Scientist: The target is a tetratricopeptide repeat protein from Bacteroidota: MTVEEFLNTLQLEHPPDHFPPLLRALWYEKKGDWNTAHRLVQTIHTPRACRIHAYLHRRNGDNENAAYWYQKARQPYPSVDPEKEWEILLAKLL

The starting nanobody, numbered sequentially along its chain, is: QVQLQESGGGLVQPGGSLRLSCAASGRTDSILGTSWFRQAPGKEREFVATALRSVDLAFYADSVQGRFTVSRDNAKNTVYLQMNSLKPEDTAVYYCAIIDSANKGKVKRYWGQGTQVTVSS

Here is the predicted structure of the unmutated complex.
Amino acid sequence: MTVEEFLNTLQLEHPPDHFPPLLRALWYEKKGDWNTAHRLVQTIHTPRACRIHAYLHRRNGDNENAAYWYQKARQPYPSVDPEKEWEILLAKLL
Amino acid sequence: QVQLQESGGGLVQPGGSLRLSCAASGRTDSILGTSWFRQAPGKEREFVATALRSVDLAFYADSVQGRFTVSRDNAKNTVYLQMNSLKPEDTAVYYCAIIDSANKGKVKRYWGQGTQVTVSS
Repeated sequence: MTVEEFLNTLQLEHPPDHFPPLLRALWYEKKGDWNTAHRLVQTIHTPRACRIHAYLHRRNGDNENAAYWYQKARQPYPSVDPEKEWEILLAKLL
Repeated sequence: QVQLQESGGGLVQPGGSLRLSCAASGRTDSILGTSWFRQAPGKEREFVATALRSVDLAFYADSVQGRFTVSRDNAKNTVYLQMNSLKPEDTAVYYCAIIDSANKGKVKRYWGQGTQVTVSS
């Protein structure tokens, strides 16, 4: 799937059925459904899942939880804006 | 709420270059990405290139990879498509389009009016 194809799906009411959980989480967060995004990642403990989990807490203003999950992801707390972080995460998943 | 204005199309010989511009106005701080599409006569509209708003990465269709470059000037809310080594098969109306997230539950695509590019001897 290309970035253009992904961005185009944001016009839909629901993500395509074939999206993997981490891609669905980024989709739901961008659509404003933080709770569904968090539910999708909270039990996945791969470094990439932990980084997305941290990003969600960062967007929610919960910096202490964000720091915990960045540490679990073995990533420093990002200095880039959250909007740029979302784009970086999306590009890595596609 | 967002208006798009394309410019820079025209007639050019094979091997020539053109630079297209897509200027966005209105509420632009919620644009997620800007894409270029093209439609040749009798064909379906096809993807050309996409730029995300913040990262300095762009994505291209195979048919234009290495010949076309997307760049952006965020201060002017303008995305450019530099088209080099143009071929007759690049002849099309070129459209810019954006995905806007201002209404998160109702993400919406906006299209420009298009600009004609003609590559002919």

All structures and binding outcomes here are computed predictions, not measurements.

The first variant puts leucine in place of the binder's Phe59, which packs on target Val3, and isoleucine in place of Val107, which packs on target Leu10. What happens?

Colleague: The pair is expected to hurt badly. No reliable pose emerges, so neither substitution can be singled out.

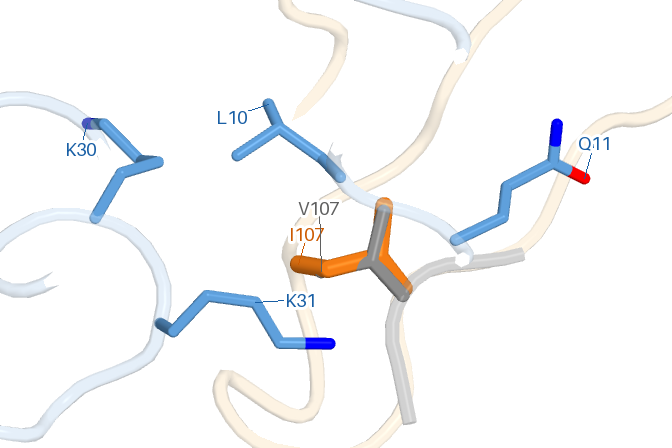
Isoleucine in place of Val107 near target Leu10 and Lys31, with the old side chain gray, the new one orange and target residues blue. Dashes in these pictures mark polar contacts in a single prediction; a bond that most other predictions lack is treated as absent in the text.

Scientist: Back on the starting design, what about aspartate in place of Arg53, whose backbone hydrogen-bonds to target Glu87, and tyrosine in place of Leu57, which grazes target Ala91?

Colleague: That is expected to hurt greatly. Tyrosine packs on Ala91, but the hydrogen bond disappears and aspartate sits near Glu87, where the negative charges probably repel.

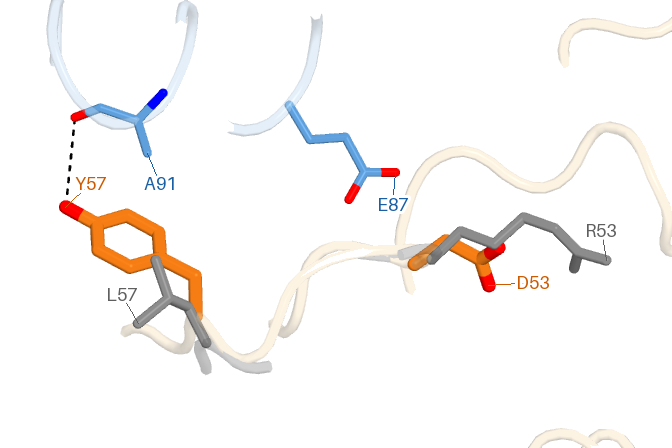
Aspartate at 53 and tyrosine at 57, with target Glu87 and Ala91.

Scientist: Suppose proline replaces Leu57 and tyrosine replaces Arg109, which salt-bridges target Glu4 and hydrogen-bonds to target Asn8 and Gln11?

Colleague: Predicted binding suffers heavily, with no dependable pose. Tyrosine cannot supply arginine's charge, though proline might also distort CDR2.

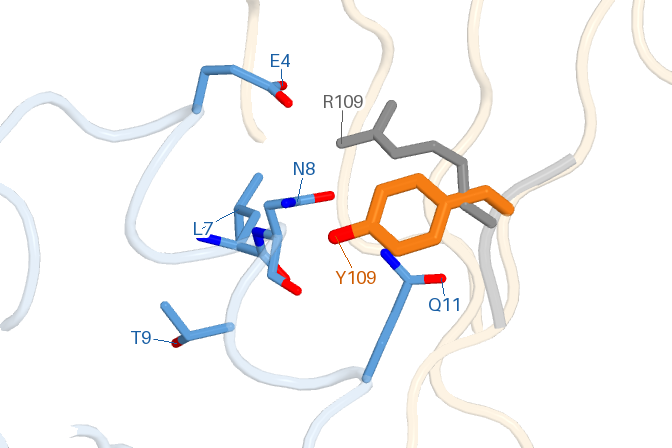
Tyrosine in place of Arg109, overlaid on the earlier pose near target Glu4, Asn8 and Gln11.

Scientist: In CDR3, Lys104 packs on target Lys31 and Gly32, near the target's positive Arg59. What about arginine there, with isoleucine in place of Val107 beside target Leu10?

Colleague: This is expected to help, and the variant becomes the incumbent. Arg104 adds a salt bridge to target Glu29 and hydrogen bonds to the target backbone at Glu29 and Lys30. Ile107 reaches Lys31 as well as Leu10. Either may contribute, and the first variant's trouble now seems more likely to involve Leu59.

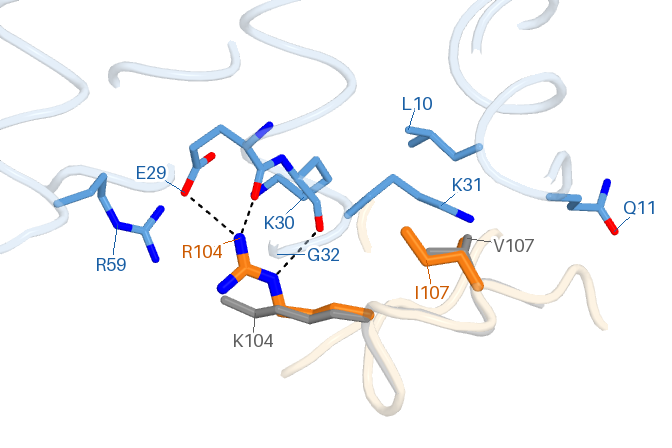
Arginine at 104 and isoleucine at 107, with target Leu10, Glu29, Lys30 and Lys31.

Scientist: On that incumbent, isoleucine replaces Val55, which packs on target Lys84 and Glu87 and hydrogen-bonds to Glu87 through its backbone. Proline replaces Gly105, which skims target Lys31. The result?

Colleague: Together they are expected to help, and both carry forward. Ile55 keeps valine's contacts, and Pro105 gains a backbone hydrogen bond to Lys31. Arg104 loses its bonds to Glu29 and lies near Lys30's like charge. Proline may steady the loop, but its share isn't isolated.

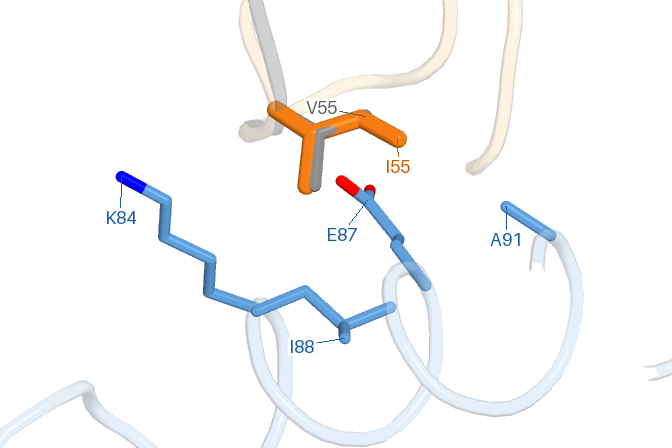
Isoleucine in place of Val55, with target Lys84, Glu87 and Ile88.

Scientist: What about serine in place of Arg53 and alanine in place of Ser54? Both old residues bond to target Glu87 through their backbones, and Ser54 packs on target Lys84.

Colleague: Little change is expected, so the incumbent stays. Both hydrogen bonds survive, and alanine packs on target Glu83, Lys84 and Glu87. These positions seem to work mainly through the backbone.

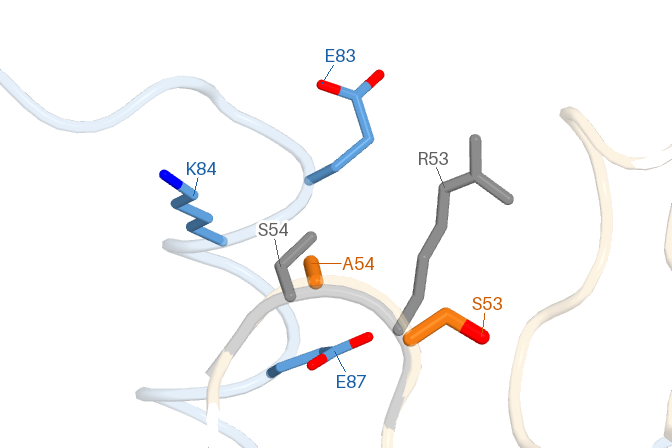
Serine at 53 and alanine at 54, with target Glu83, Lys84 and Glu87.

Scientist: And tryptophan in place of Phe59, on target Val3, with tyrosine in place of Lys108, which brushes target Gln11?

Colleague: Those are expected to hurt severely. The model finds no convincing pose, leaving the cause unclear.

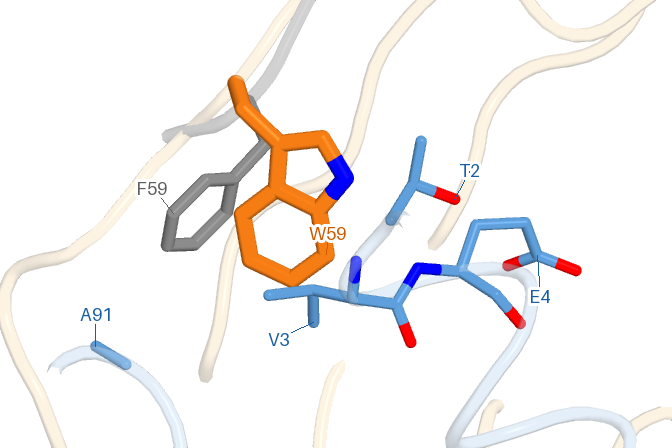
Tryptophan in place of Phe59, overlaid on the earlier pose near target Val3 and Ala91.

Scientist: Leu52 packs on target Val3, Leu7 and Glu87. What if aspartate replaces it, and phenylalanine replaces Ile55, which lies against target Lys84 and Glu87?

Colleague: Predicted binding falls sharply, and the pose is uncertain. Aspartate would bring negative charge between hydrophobic residues and a glutamate, a plausible cause, though phenylalanine may also fit poorly.

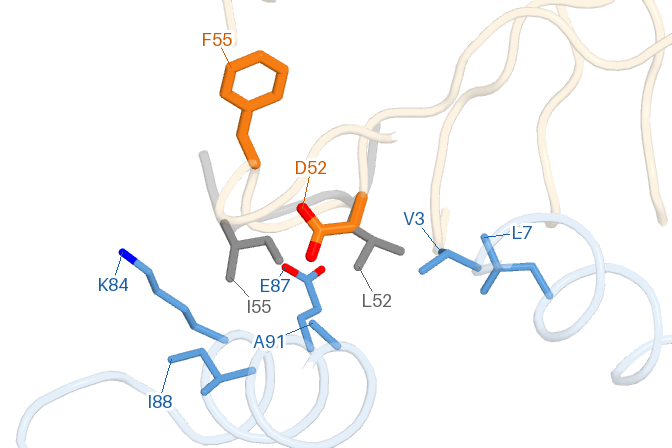
Aspartate at 52 and phenylalanine at 55, overlaid on the earlier pose near target Val3, Leu7 and Glu87.

Scientist: How about valine in place of Ile55, and proline in place of Ile107, which packs on target Leu10 and Lys31?

Colleague: The combination is expected to hurt. Both positions keep their contacts, and Arg104 regains target Glu29. However, Arg104 leaves Lys31, Leu52 leaves target Leu7, and Arg109 loses its backbone bond to target Gln11. Proline may be bending CDR3 unfavorably.

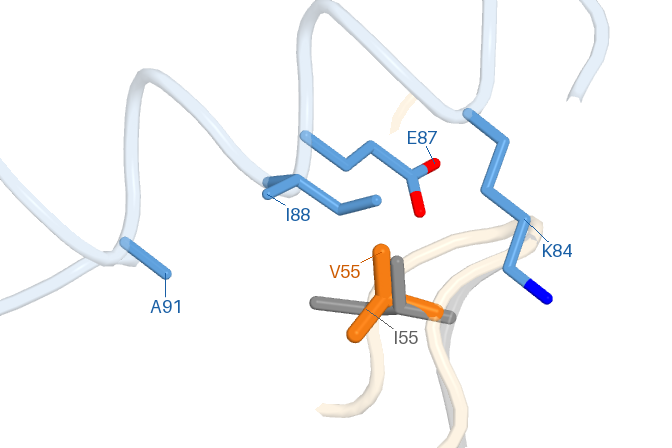
Valine in place of Ile55, with target Lys84, Glu87 and Ile88.

Scientist: Next, leucine replaces Gly33, which grazes target Leu7, and arginine replaces Leu52, which rests on Leu7 too. How does that fare?

Colleague: It is expected to hurt a great deal, and no trustworthy pose forms. Either larger side chain could crowd the surface around Leu7.

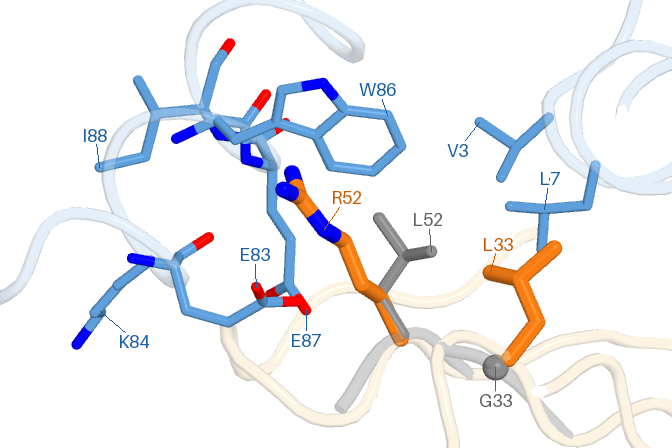
Arginine at 52 and leucine at 33, overlaid on the earlier pose near target Val3, Leu7 and Glu87.

Scientist: What about phenylalanine in place of Leu52, with threonine in place of Arg104, which packs on target Lys31 and bonds to the backbone of target Lys30?

Colleague: Binding is predicted to weaken. Phe52 keeps target Val3 and Glu87 but trades Leu7 for Leu90. Thr104 retains only the packing on Lys31. The lost contacts may outweigh shedding a positive charge near target Lys30 and Arg59.

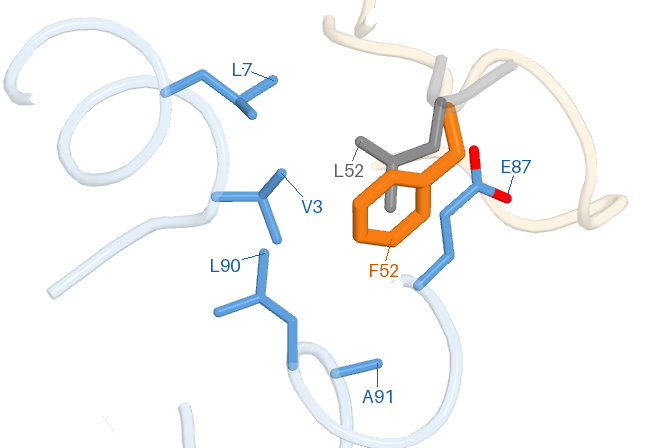
Phenylalanine in place of Leu52, with target Val3, Leu7, Glu87 and Leu90.

Scientist: And asparagine in place of the binder's Leu32, which packs on target Lys30, plus threonine in place of Ile107, on target Leu10 and Lys31?

Colleague: A large loss is expected, with no settled pose. Both make hydrophobic side chains polar, which probably suits leucine and the lysines' carbon chains poorly.

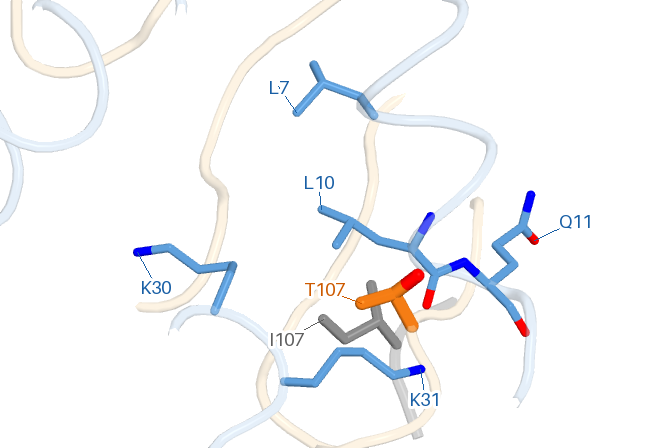
Threonine in place of Ile107, overlaid on the earlier pose near target Leu10, Lys30 and Lys31.

Scientist: Suppose threonine replaces Leu52, on target Val3, Leu7 and Glu87, while leucine replaces Arg109, the partner of target Glu4, Asn8 and Gln11?

Colleague: That is expected to hurt greatly. Thr52 hydrogen-bonds to Glu87 but loses Val3 and Leu7, and Leu109 only brushes Gln11. The pose shifts, taking the binder's Phe37 off Glu4, Phe59 off Val3 and Ile99 off Gln11. Two anchors seem to go at once.

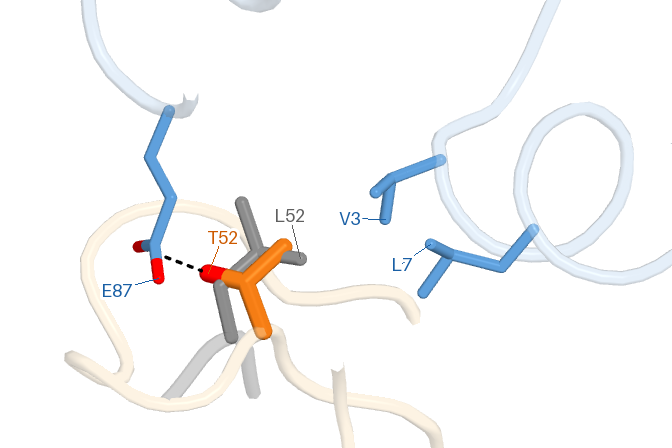
Threonine in place of Leu52, with target Val3, Leu7 and Glu87.

Scientist: What about leucine in place of Ile55, beside target Lys84 and Glu87, and phenylalanine in place of Pro105, whose backbone bonds to target Lys31?

Colleague: These are expected to hurt. Leu55 keeps its contacts and adds target Ile88, but Phe105 loses the hydrogen bond and Arg104 stops packing on Lys31. That points tentatively to CDR3.

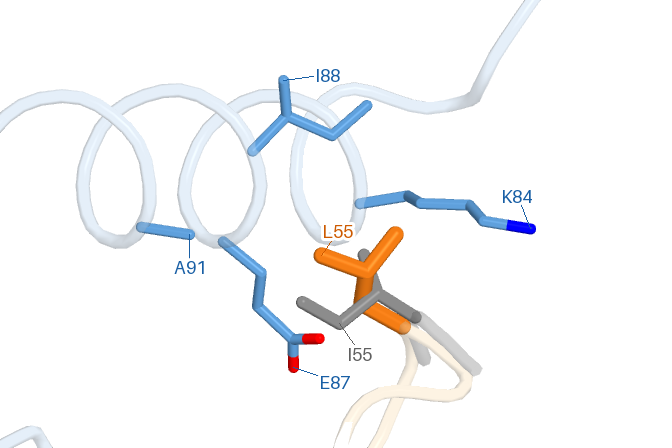
Leucine in place of Ile55, with target Lys84, Glu87 and Ile88.

Scientist: And tryptophan in place of both Phe59, on target Val3, and Ile99, on target Leu7 and Gln11?

Colleague: Predicted binding stays about level, so neither is kept. Trp59 adds target Ala91 and Trp99 adds target Asn8, while Arg109 loses its hydrogen bonds to Asn8 and Gln11. Gains and losses may cancel. Trp59 can evidently fit, which casts suspicion on its earlier partner, Tyr108.

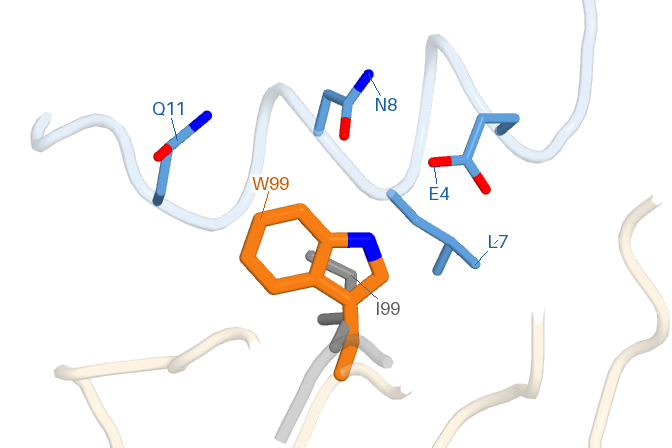
Tryptophan in place of Ile99, with target Leu7, Asn8 and Gln11.

Scientist: What if valine replaces Ile55, beside target Lys84 and Glu87, and phenylalanine replaces Ile107, on target Leu10 and Lys31?

Colleague: No real difference is expected, and the incumbent holds. Valine keeps the same contacts, while phenylalanine adds target Lys30. Since Val55 is tolerated here, Pro107 looks the likelier cause of that earlier setback.

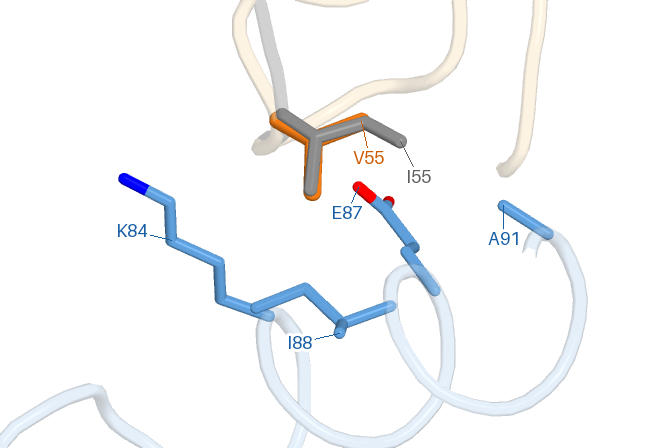
Valine in place of Ile55, with target Lys84, Glu87 and Ala91.

Scientist: How about glutamine in place of Ile55 and tryptophan in place of Pro105, the residues whose backbones bond to target Glu87 and Lys31, respectively?

Colleague: They are expected to hurt badly. Gln55 makes no lasting target contact, and Trp105 only skims Lys31. Both loops probably lose a hold.

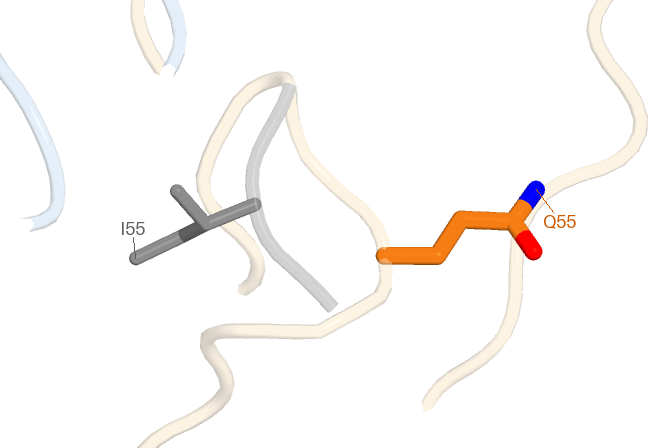
Glutamine in place of Ile55, with the old binder overlaid on the new pose and no target residue close enough to draw.

Scientist: Which design comes out best overall?

Colleague: The incumbent with Ile55, Arg104, Pro105 and Ile107, which has a confident modelled interface and is predicted to bind better than the start: QVQLQESGGGLVQPGGSLRLSCAASGRTDSILGTSWFRQAPGKEREFVATALRSIDLAFYADSVQGRFTVSRDNAKNTVYLQMNSLKPEDTAVYYCAIIDSANRPKIKRYWGQGTQVTVSS

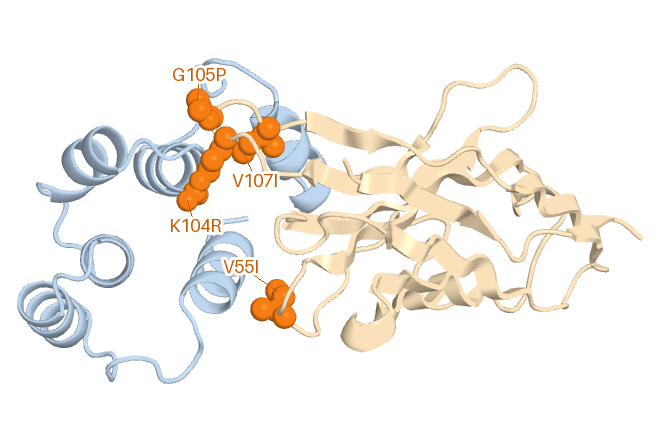
The final complex, with the target pale blue, the binder pale orange and side chains that differ from the start as orange spheres.

Scientist: So what does this target want from a binder?

Colleague: The predictions favor hydrophobic packing on target Val3 and Leu7, from leucine at binder position 52, an aromatic at 59 and a large nonpolar residue at 99. Target Glu4 is held by Arg109, alongside hydrogen bonds from Ser35 and Thr50 and packing from Phe37 and Phe47. Target Glu87 takes backbone hydrogen bonds from positions 53 to 55, with isoleucine or valine favored at 55. Around target Leu10, Lys30 and Lys31, the preferred set is Leu32, Arg104, Pro105 and isoleucine or phenylalanine at 107.

The predictions argue against acidic residues near Glu87, polar residues at 32, 52, 55 or 107, large aromatics at 105, proline at 107 and losing Arg109. Every substitution comes paired with another, so these individual preferences remain inferences.